Interviewer: The target is a vertebrate UBX domain-containing protein: SQRDAQEKEIAEQAKREQLKQEKQQEKEALMASLAESLPPEPAAEGAEAPVTRLRVRTPQGEFLERRFLVSQPLRALITFVASRGFAQRDFKLLTTFPRRDLSVLDPDKSFEELKLFPQETLFLEARN

The starting design is a nanobody, numbered sequentially rather than by an antibody scheme: QVQLQESGGGLVQAGGSLRLSCAASGRTSSLLAVGWFRQAPGKEREFVTAILWDGDVINYADSVKGRFTISRDNAKNTAYLQMNSLKPEDTAVYYCAGIFLTDDPRYRQKEYWGQGTQVTVSS

Predicted complex (target, then binder):
């Protein structure tokens, strides 16, 4: 009957909305967990170890900025960017002039080893 | 498409100044950054400086710090390189390069290069 088909359609829409909410909650929980795992941000002045200031331009034109110790690994930057919604599986992380894809490098190498100091500007590029 | 055209090169005595221009045309709303490079005869092309199109200077090569200044005029889609206190070792072909967003989803950013402008600094 028309009533039965209508009730089935409403139930299917409710299931889709529930799945959408669950996936969003999982994403938000992962982002929060990643943010908690970051090392403390060093001070802008007076840090006892050398600091790098890294800026990442999103495809939307916003900048994600954070300080790191130069001794910290590239993984810390990858984690920071992922904590802001830009997971490595979805985005490449690029330097410019020269263009270098940091996403294919060993994430355990330090910013000092990769010459990403005393500051660097990077760009996110979607993988599709 | 995007095109870049350098201008302002020439012959100048040591200690003098020149201002280079890099005019962008075409789909310029996708311009993200402009850089200047130079290549002297028999040498590899080297980085000089770069600027974000919606932000600040990215960096200067050590050999030009304090003497060269990059700037931009977004209304004219033009970047400039002000070169002061020129030395014979600054003699080179100067190139501008731009980073642009493309509509290709896999290669969303692309570099475009100008054809170069000669700067000659005599002693």
């Amino acid at each position: 009957s028309q009533r039965d088909a209508q009730e089935k359609e409403i139930a299917e829409q409710a299931k889709r909305e529930q799945l959408k909410q669950e996936k969003q909650q999982e994403k938000e929980a992962l982002m929060a967990s990643l943010a908690e795992s970051l090392p403390p941000e060093p001070a802008a002045e007076g840090a006892e170890a050398p600091v790098t200031r890294l800026r990442v331009r999103t495809p939307q034109g916003e900048f994600l900025e954070r300080r790191f110790l130069v001794s910290q690994p590239l993984r810390a930057l990858i984690t920071f960017v992922a904590s802001r919604g830009f997971a490595q599986r979805d985005f490449k992380l690029l330097t410019t002039f020269p263009r270098r894809d940091l996403s294919v490098l060993d994430p355990d190498k330090s910013f000092e080893e990769l010459k990403l100091f005393p500051q660097e500007t990077l760009f996110l590029e979607a993988r599709n | 498409q995007v095109q870049l055209q350098e201008s302002g090169g020439g012959l100048v005595q040591a200690g003098g100044s020149l201002r280079l221009s890099c005019a962008a045309s075409g789909r310029t709303s996708s311009l993200l950054a402009v850089g200047w490079f130079r290549q002297a005869p028999g040498k590899e092309r080297e980085f000089v400086t770069a600027i974000l199109w919606d932000g600040d200077v990215i960096n200067y090569a050590d050999s030009v710090k304090g003497r060269f200044t990059i700037s931009r005029d977004n209304a004219k889609n033009t970047a400039y390189l002000q070169m002061n206190s020129l030395k014979p070792e600054d003699t080179a072909v100067y190139y501008c390069a731009g980073i642009f967003l493309t509509d290709d989803p896999r290669y969303r950013q692309k570099e475009y290069w100008g054809q170069g402008t000669q700067v000659t600094v005599s002693s």

How does it sit?

Designer: It lies across several target strands and an adjoining loop. Binder F37, F47, A50, A97 and I99 surround the target's loop residue F97, while binder L32, L52 and Q109 meet target F123. Binder D54 forms a salt bridge with target R57, and binder R108 rests against target E125. Every structure and outcome here is a computational prediction about the interface, not a measurement.

Interviewer: Take L to I at position 52 and Y to K at 107. L52 touches target F63, T121 and F123; Y107 grazes target E125. Tighter, looser or the same?

Designer: Tighter, by prediction, so this becomes the parent sequence. I52 keeps T121 and F123 but leaves F63, and K107 still only grazes E125. A positive charge near that glutamate may help, though the contacts don't explain the gain.

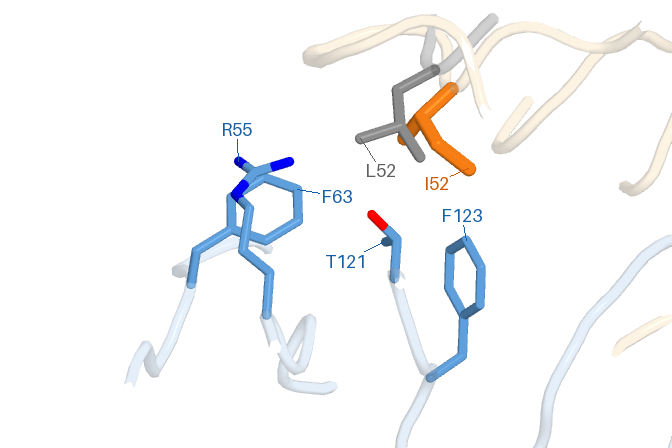
Position 52, L (gray) to I (orange), with target R55, F63, T121 and F123 (blue). Each close-up shows one of several predicted models, with close polar atoms joined by dashes; some don't hold up in repeat predictions, and the text doesn't count them.

Interviewer: Do A to V at 33 and V to I at 34, both now skimming target F97, make a stronger partner than the parent sequence?

Designer: No, a weaker one is predicted. V33 reaches target F97 and F123, but I34 has no steady contact and binder Q109 loses F123. The added bulk may displace a useful neighbour.

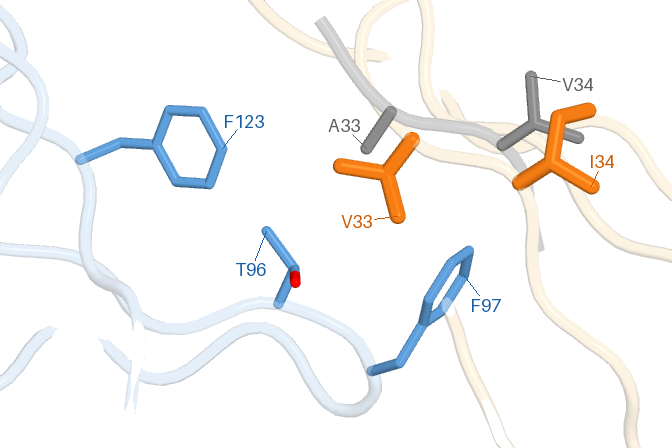
A to V at 33 and V to I at 34, with target T96, F97 and F123.

Interviewer: Next, L to I at 32, which rests on target F123, and G to R at 35, which brushes target F97. Is the association less stable?

Designer: Yes, far less in the prediction, and no reliable pose emerges. Arginine may not fit where glycine sat, but either substitution could be responsible.

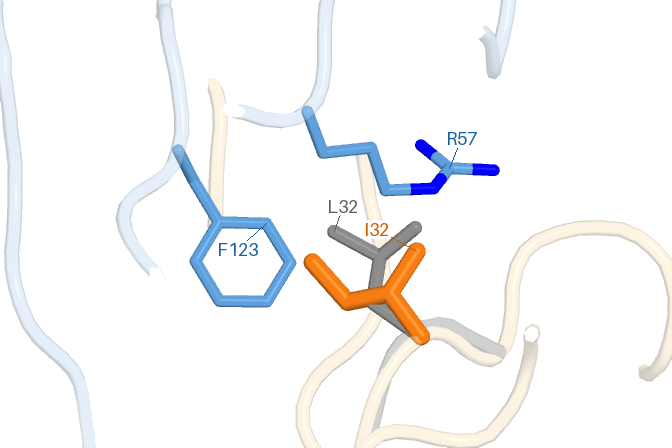
L to I at 32, overlaid on the parent pose, with target R57 and F123.

Interviewer: Your verdict on L to K at 32 and D to I at 54? The old residues meet target F123 and R57, respectively.

Designer: Much looser, as modelled, with the binder's placement uncertain. Putting a charge against an aromatic surface while removing a salt-bridging acid plausibly costs at both sites.

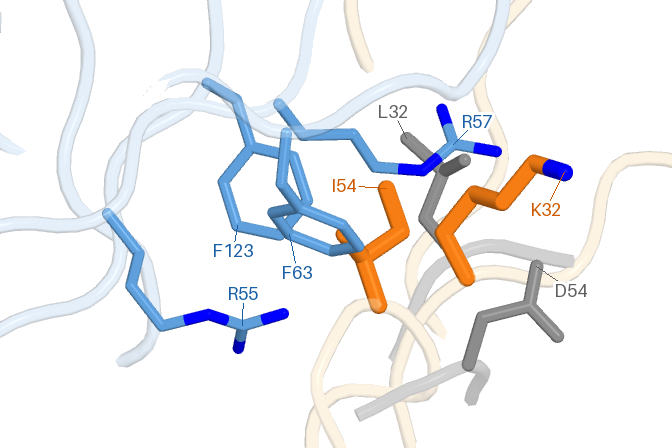
L to K at 32 and D to I at 54, overlaid on the parent pose, with target R55, R57, F63 and F123.

Interviewer: R108 lies against target E125; Q109 touches target F123 and has a backbone hydrogen bond with E125. Do R to S at 108 and Q to F at 109 make a stronger partner?

Designer: No, a roughly equivalent predicted partner, so the parent sequence stays. S108 keeps E125, and F109 covers target L94 and F123 without that hydrogen bond. Binder I58 and R106 gain backbone bonds to target Q119 and A126, while binder E111 leaves target F97. Gains and losses seem to cancel.

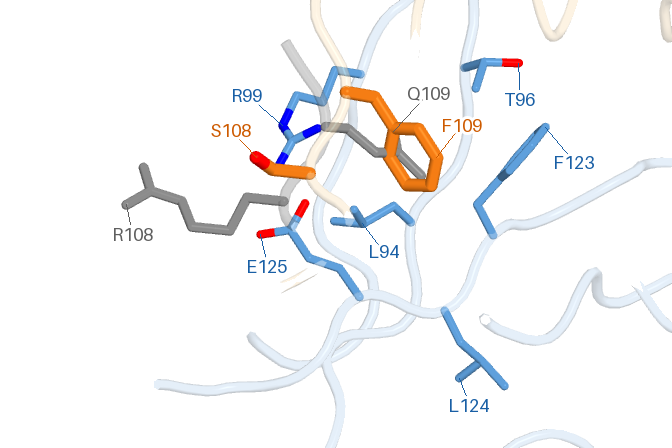
R to S at 108 and Q to F at 109, with target L94, F123 and E125.

Interviewer: Do A to L at 33 and D to L at 56 destabilize the association? A33 skims target F97; D56 forms salt bridges with target R53 and R55.

Designer: Yes, predicted stability falls. L33 meets target F97 and F123, and L56 meets target F63. Binder I52 trades target T121 for F63, and binder Q109 again loses F123. The new hydrophobic contacts probably can't repay the lost salt bridges.

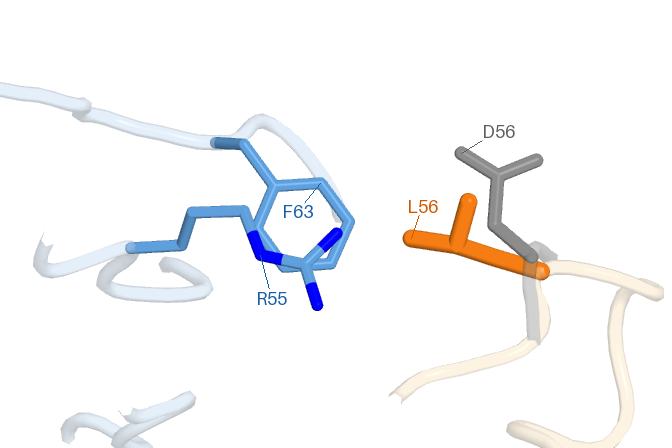
D to L at 56, with the old binder overlaid on the new pose, beside target R55 and F63.

Interviewer: V to Y at 34 and G to R at 35, both at the fringe of target F97: tighter, looser or unchanged?

Designer: Looser, computationally. The binder adopts another pose, with R35 against the target's L34 and Y34 holding no lasting contact. The original arrangement may lack room for such large side chains.

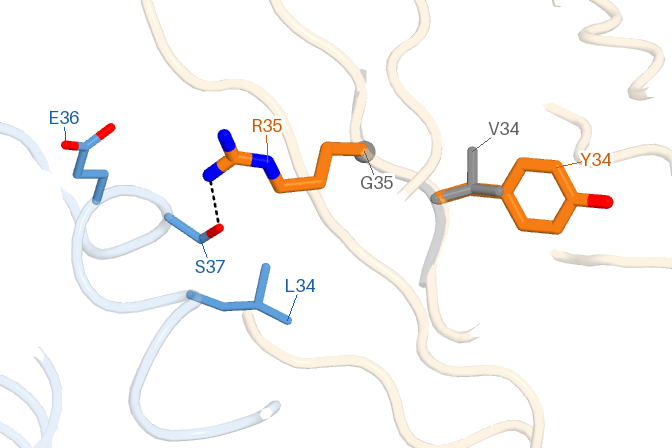
V to Y at 34 and G to R at 35, with the old binder overlaid on the new pose, beside target L34, E36 and S37.

Interviewer: Consider R to K at 108 and Q to H at 109, where the old residues contact target E125 and, for Q109, F123. A stronger partner?

Designer: Yes, a stronger one is predicted, and it becomes the parent sequence. K108 stays on E125 and hydrogen-bonds to the target backbone at A126 and R127. H109 lies against F123 and E125, keeping the backbone bond and adding another hydrogen bond to E125. Binder V57, I58 and I99 also gain contacts. Histidine's compact polar ring probably suits this aromatic and acidic patch, though the pair shares the credit.

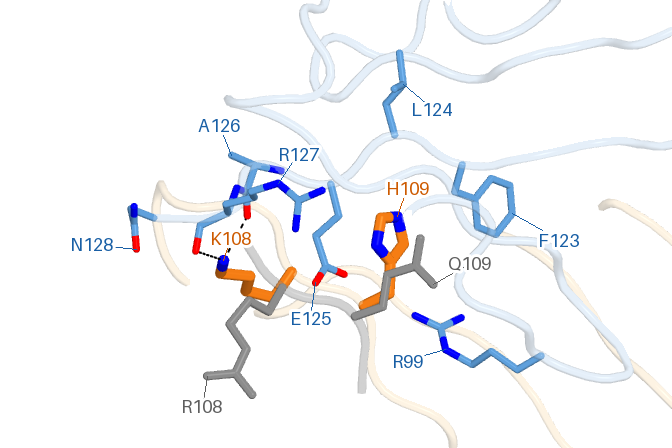
R to K at 108 and Q to H at 109, with target F123, E125, A126 and R127.

Interviewer: V34 brushes target F97, and K108 holds target E125, A126 and R127. Do V to T at 34 and K to S at 108 reduce stability?

Designer: Yes, sharply, by prediction. T34 stays marginal, and S108 has only a backbone bond with E125, while binder H109 loses its own. Lysine's reach may matter here, but serine was tolerated alongside F109, so it can't simply take the blame.

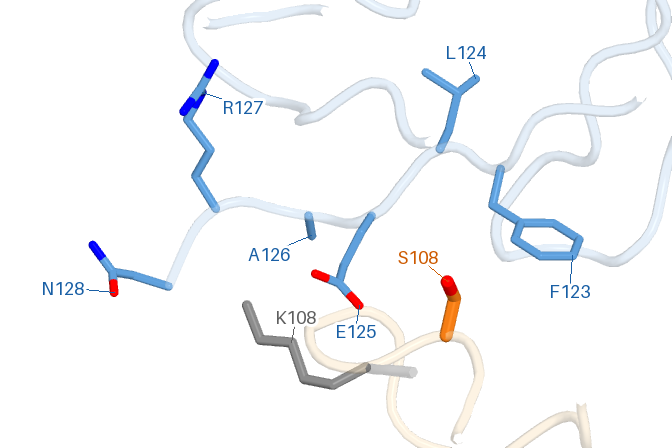
K to S at 108, with target E125, A126 and R127.

Interviewer: What's the verdict on A to Q at 50 and E to Y at 111, both currently against target F97?

Designer: Tighter in the model, giving a new parent sequence. Both keep F97. Q50 hydrogen-bonds to target T96, while Y111 bonds to the backbone of target T95 and leans on target R99. Binder H109 gains target L94, although binder V57 and I58 lose their recent contacts. Both side chains seem to cover the phenylalanine while satisfying polar groups around it.

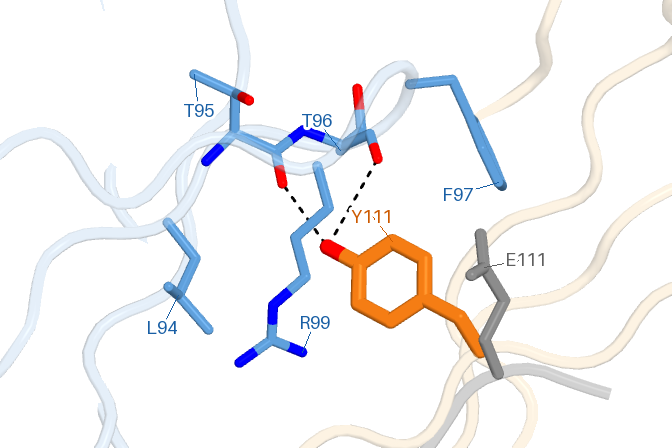
E to Y at 111, with target T95, F97 and R99.

Interviewer: Would A to R at 33 and H to Y at 109 give a stronger partner? A33 skims target F97; H109 engages target L94, F123 and E125.

Designer: No, a far weaker one is expected, without a trustworthy pose. Arginine may crowd F97, and tyrosine may not reproduce histidine's bonds.

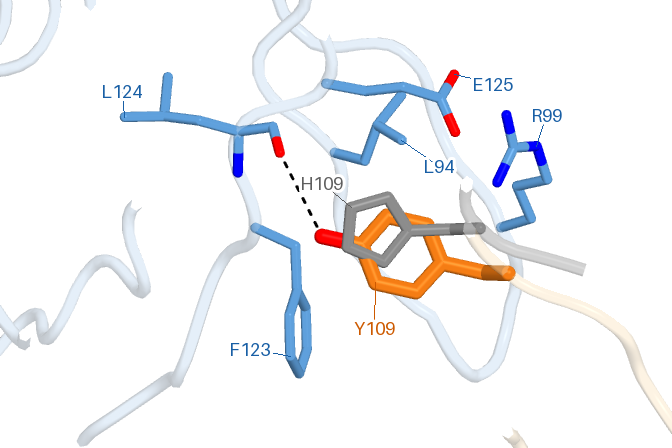
H to Y at 109, with target L94, F123 and E125.

Interviewer: Now L to F at 32, presently touching target R57 and F123, and V to E at 34, grazing target F97. Less stable?

Designer: Yes, the predicted drop is large. F32 adds target F63, T96 and T121, while E34 remains peripheral. Binder H109 loses L94 and a hydrogen bond to E125, and binder K108 nears the like-charged target K92. The broader contact seems to come at CDR3's expense.

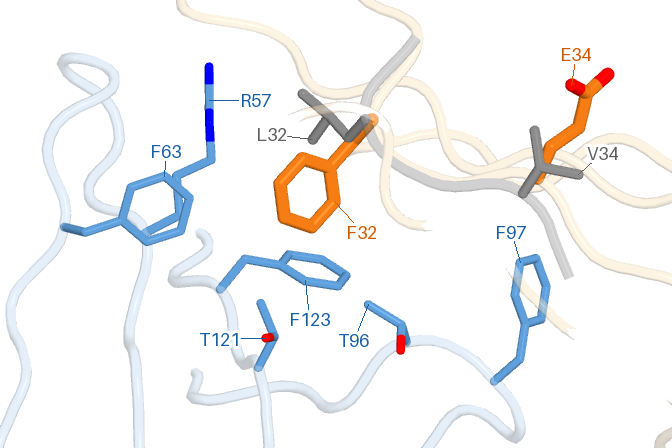
L to F at 32 and V to E at 34, with target R57, F63, F97 and F123.

Interviewer: Your call on L to W at 101 and H to V at 109? L101 brushes target R57; H109 holds target L94, F123 and E125.

Designer: Predicted looser. W101 spreads over target R57, T58 and P59; binder L32 leaves R57, and binder D54 regains its salt bridge there. V109 keeps L94, E125 and the backbone bond, but loses F123 and the other hydrogen bond, which may outweigh tryptophan's added surface.

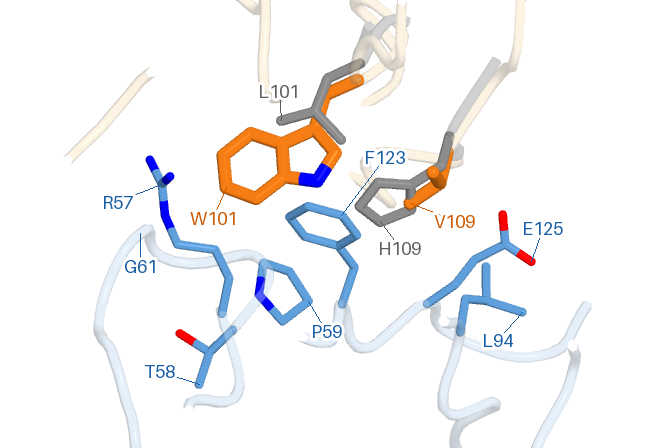
L to W at 101 and H to V at 109, with target R57, P59, L94 and E125.

Interviewer: L32 sits on target R57 and F123, and D54 now on target F63. Do L to Y at 32 and D to M at 54 make a stronger partner?

Designer: No, a much weaker predicted partner. Y32 adds target T96, and M54 keeps F63. However, binder H109 loses L94 and a bond to E125, and binder Y111 loses its bond to target T95. As with phenylalanine, a ring at 32 may disturb CDR3's fit.

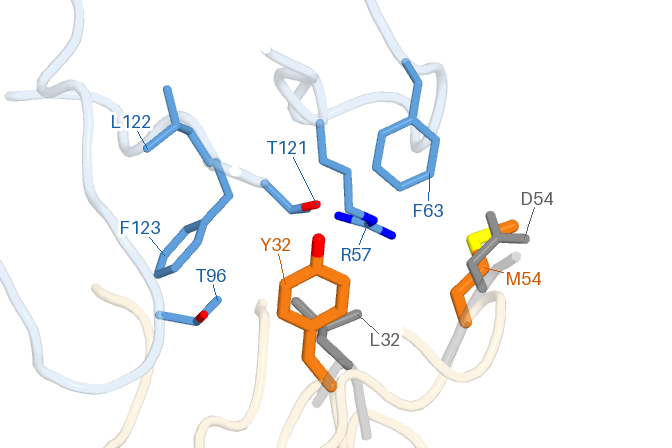
L to Y at 32 and D to M at 54, with target R57, F63, T96 and F123.

Interviewer: Q50 bonds to target T96 and touches F97; H109 spans target L94, F123 and E125. Do Q to L at 50 and H to Y at 109 destabilize things?

Designer: Yes, greatly, as computed. L50 touches T96 and F97 but cannot form the hydrogen bond. Y109 keeps F123 and E125, yet loses L94 and bonds to the backbone of target L124 instead of E125. Binder K108 also loses its bond to target A126. Precisely placed polar groups seem to matter.

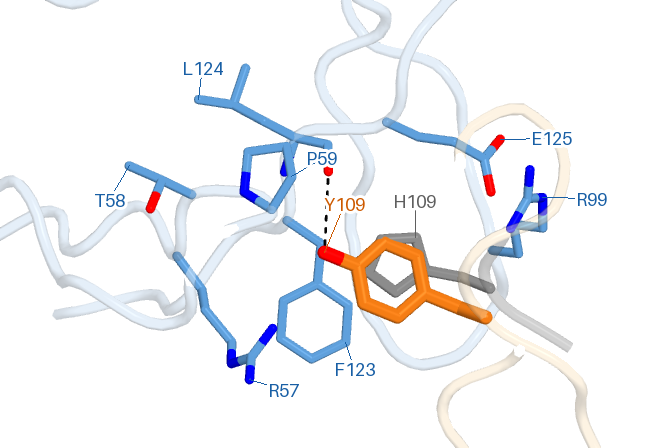
H to Y at 109, with target F123, L124 and E125.

Interviewer: I to T at 52 and Y to Q at 111: tighter, looser or the same? I52 touches target T121; Y111 engages target T95, F97 and R99.

Designer: Far looser, by prediction. T52 keeps T121, but Q111 retains only F97, and binder H109 leaves L94. Glutamine probably lacks the reach and flat surface to replace tyrosine, though threonine may contribute.

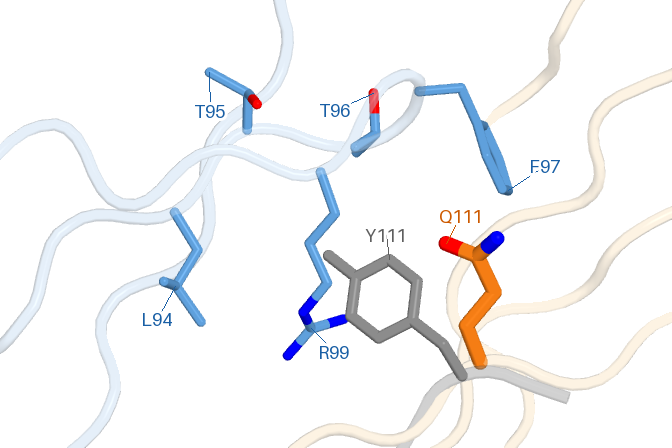
Y to Q at 111, with target T95, F97 and R99.

Interviewer: G98 skims target F97, and Y111 holds target T95, F97 and R99. Do G to W at 98 and Y to R at 111 yield a stronger partner?

Designer: No, a much weaker one is predicted, with no dependable pose. Tryptophan may overfill the space, and arginine could repel target R99.

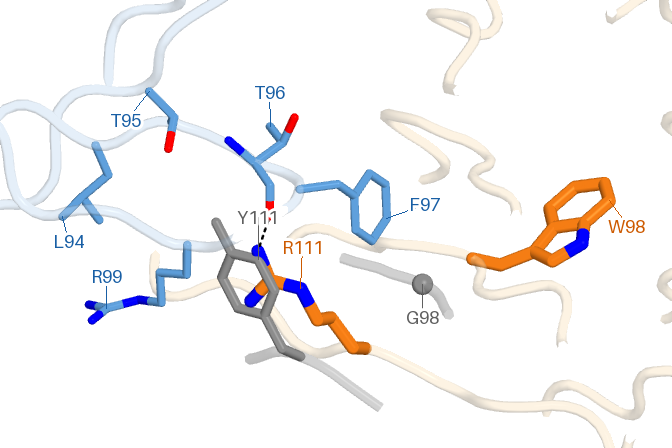
G to W at 98 and Y to R at 111, with target T95, F97 and R99.

Interviewer: Which design comes out best overall?

Designer: The one carrying Q50, I52, K107, K108, H109 and Y111. Its predicted binding is far better than the starting design's, with moderate confidence in the interface: QVQLQESGGGLVQAGGSLRLSCAASGRTSSLLAVGWFRQAPGKEREFVTQIIWDGDVINYADSVKGRFTISRDNAKNTAYLQMNSLKPEDTAVYYCAGIFLTDDPRKKHKYYWGQGTQVTVSS

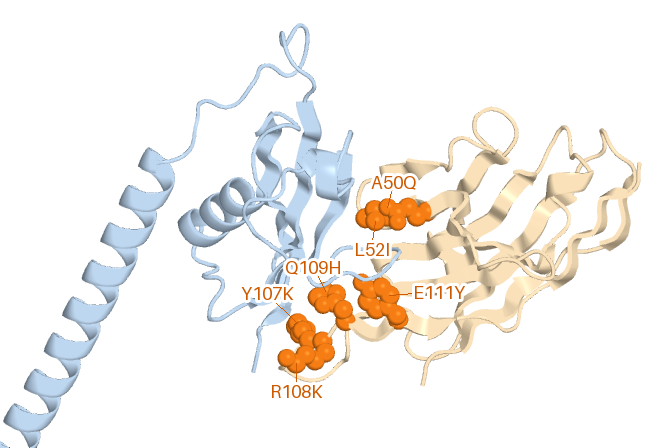
The final complex, target pale blue and binder pale orange, with changed side chains as orange spheres.

Interviewer: What does this target want from a binder?

Designer: The predictions favor hydrophobic cover for target F97 and F123, edged with hydrogen bonds. Binder F37, A97 and I99 enclose F97, while glutamine at 50 and tyrosine at 111 also bond to target T96 and T95. They favor leucine at 32 against F123, isoleucine at 52 against target T121, lysine at 108 along target E125 and A126, and a compact polar ring at 109 bridging target L94, F123 and E125.

They disfavor extra bulk at binder 32 through 35 and at 98, replacing the aspartates at 54 and 56 with hydrophobic residues, and giving up the hydrogen bonds at 50, 109 and 111. Since the substitutions come in pairs, each single-position preference remains an inference.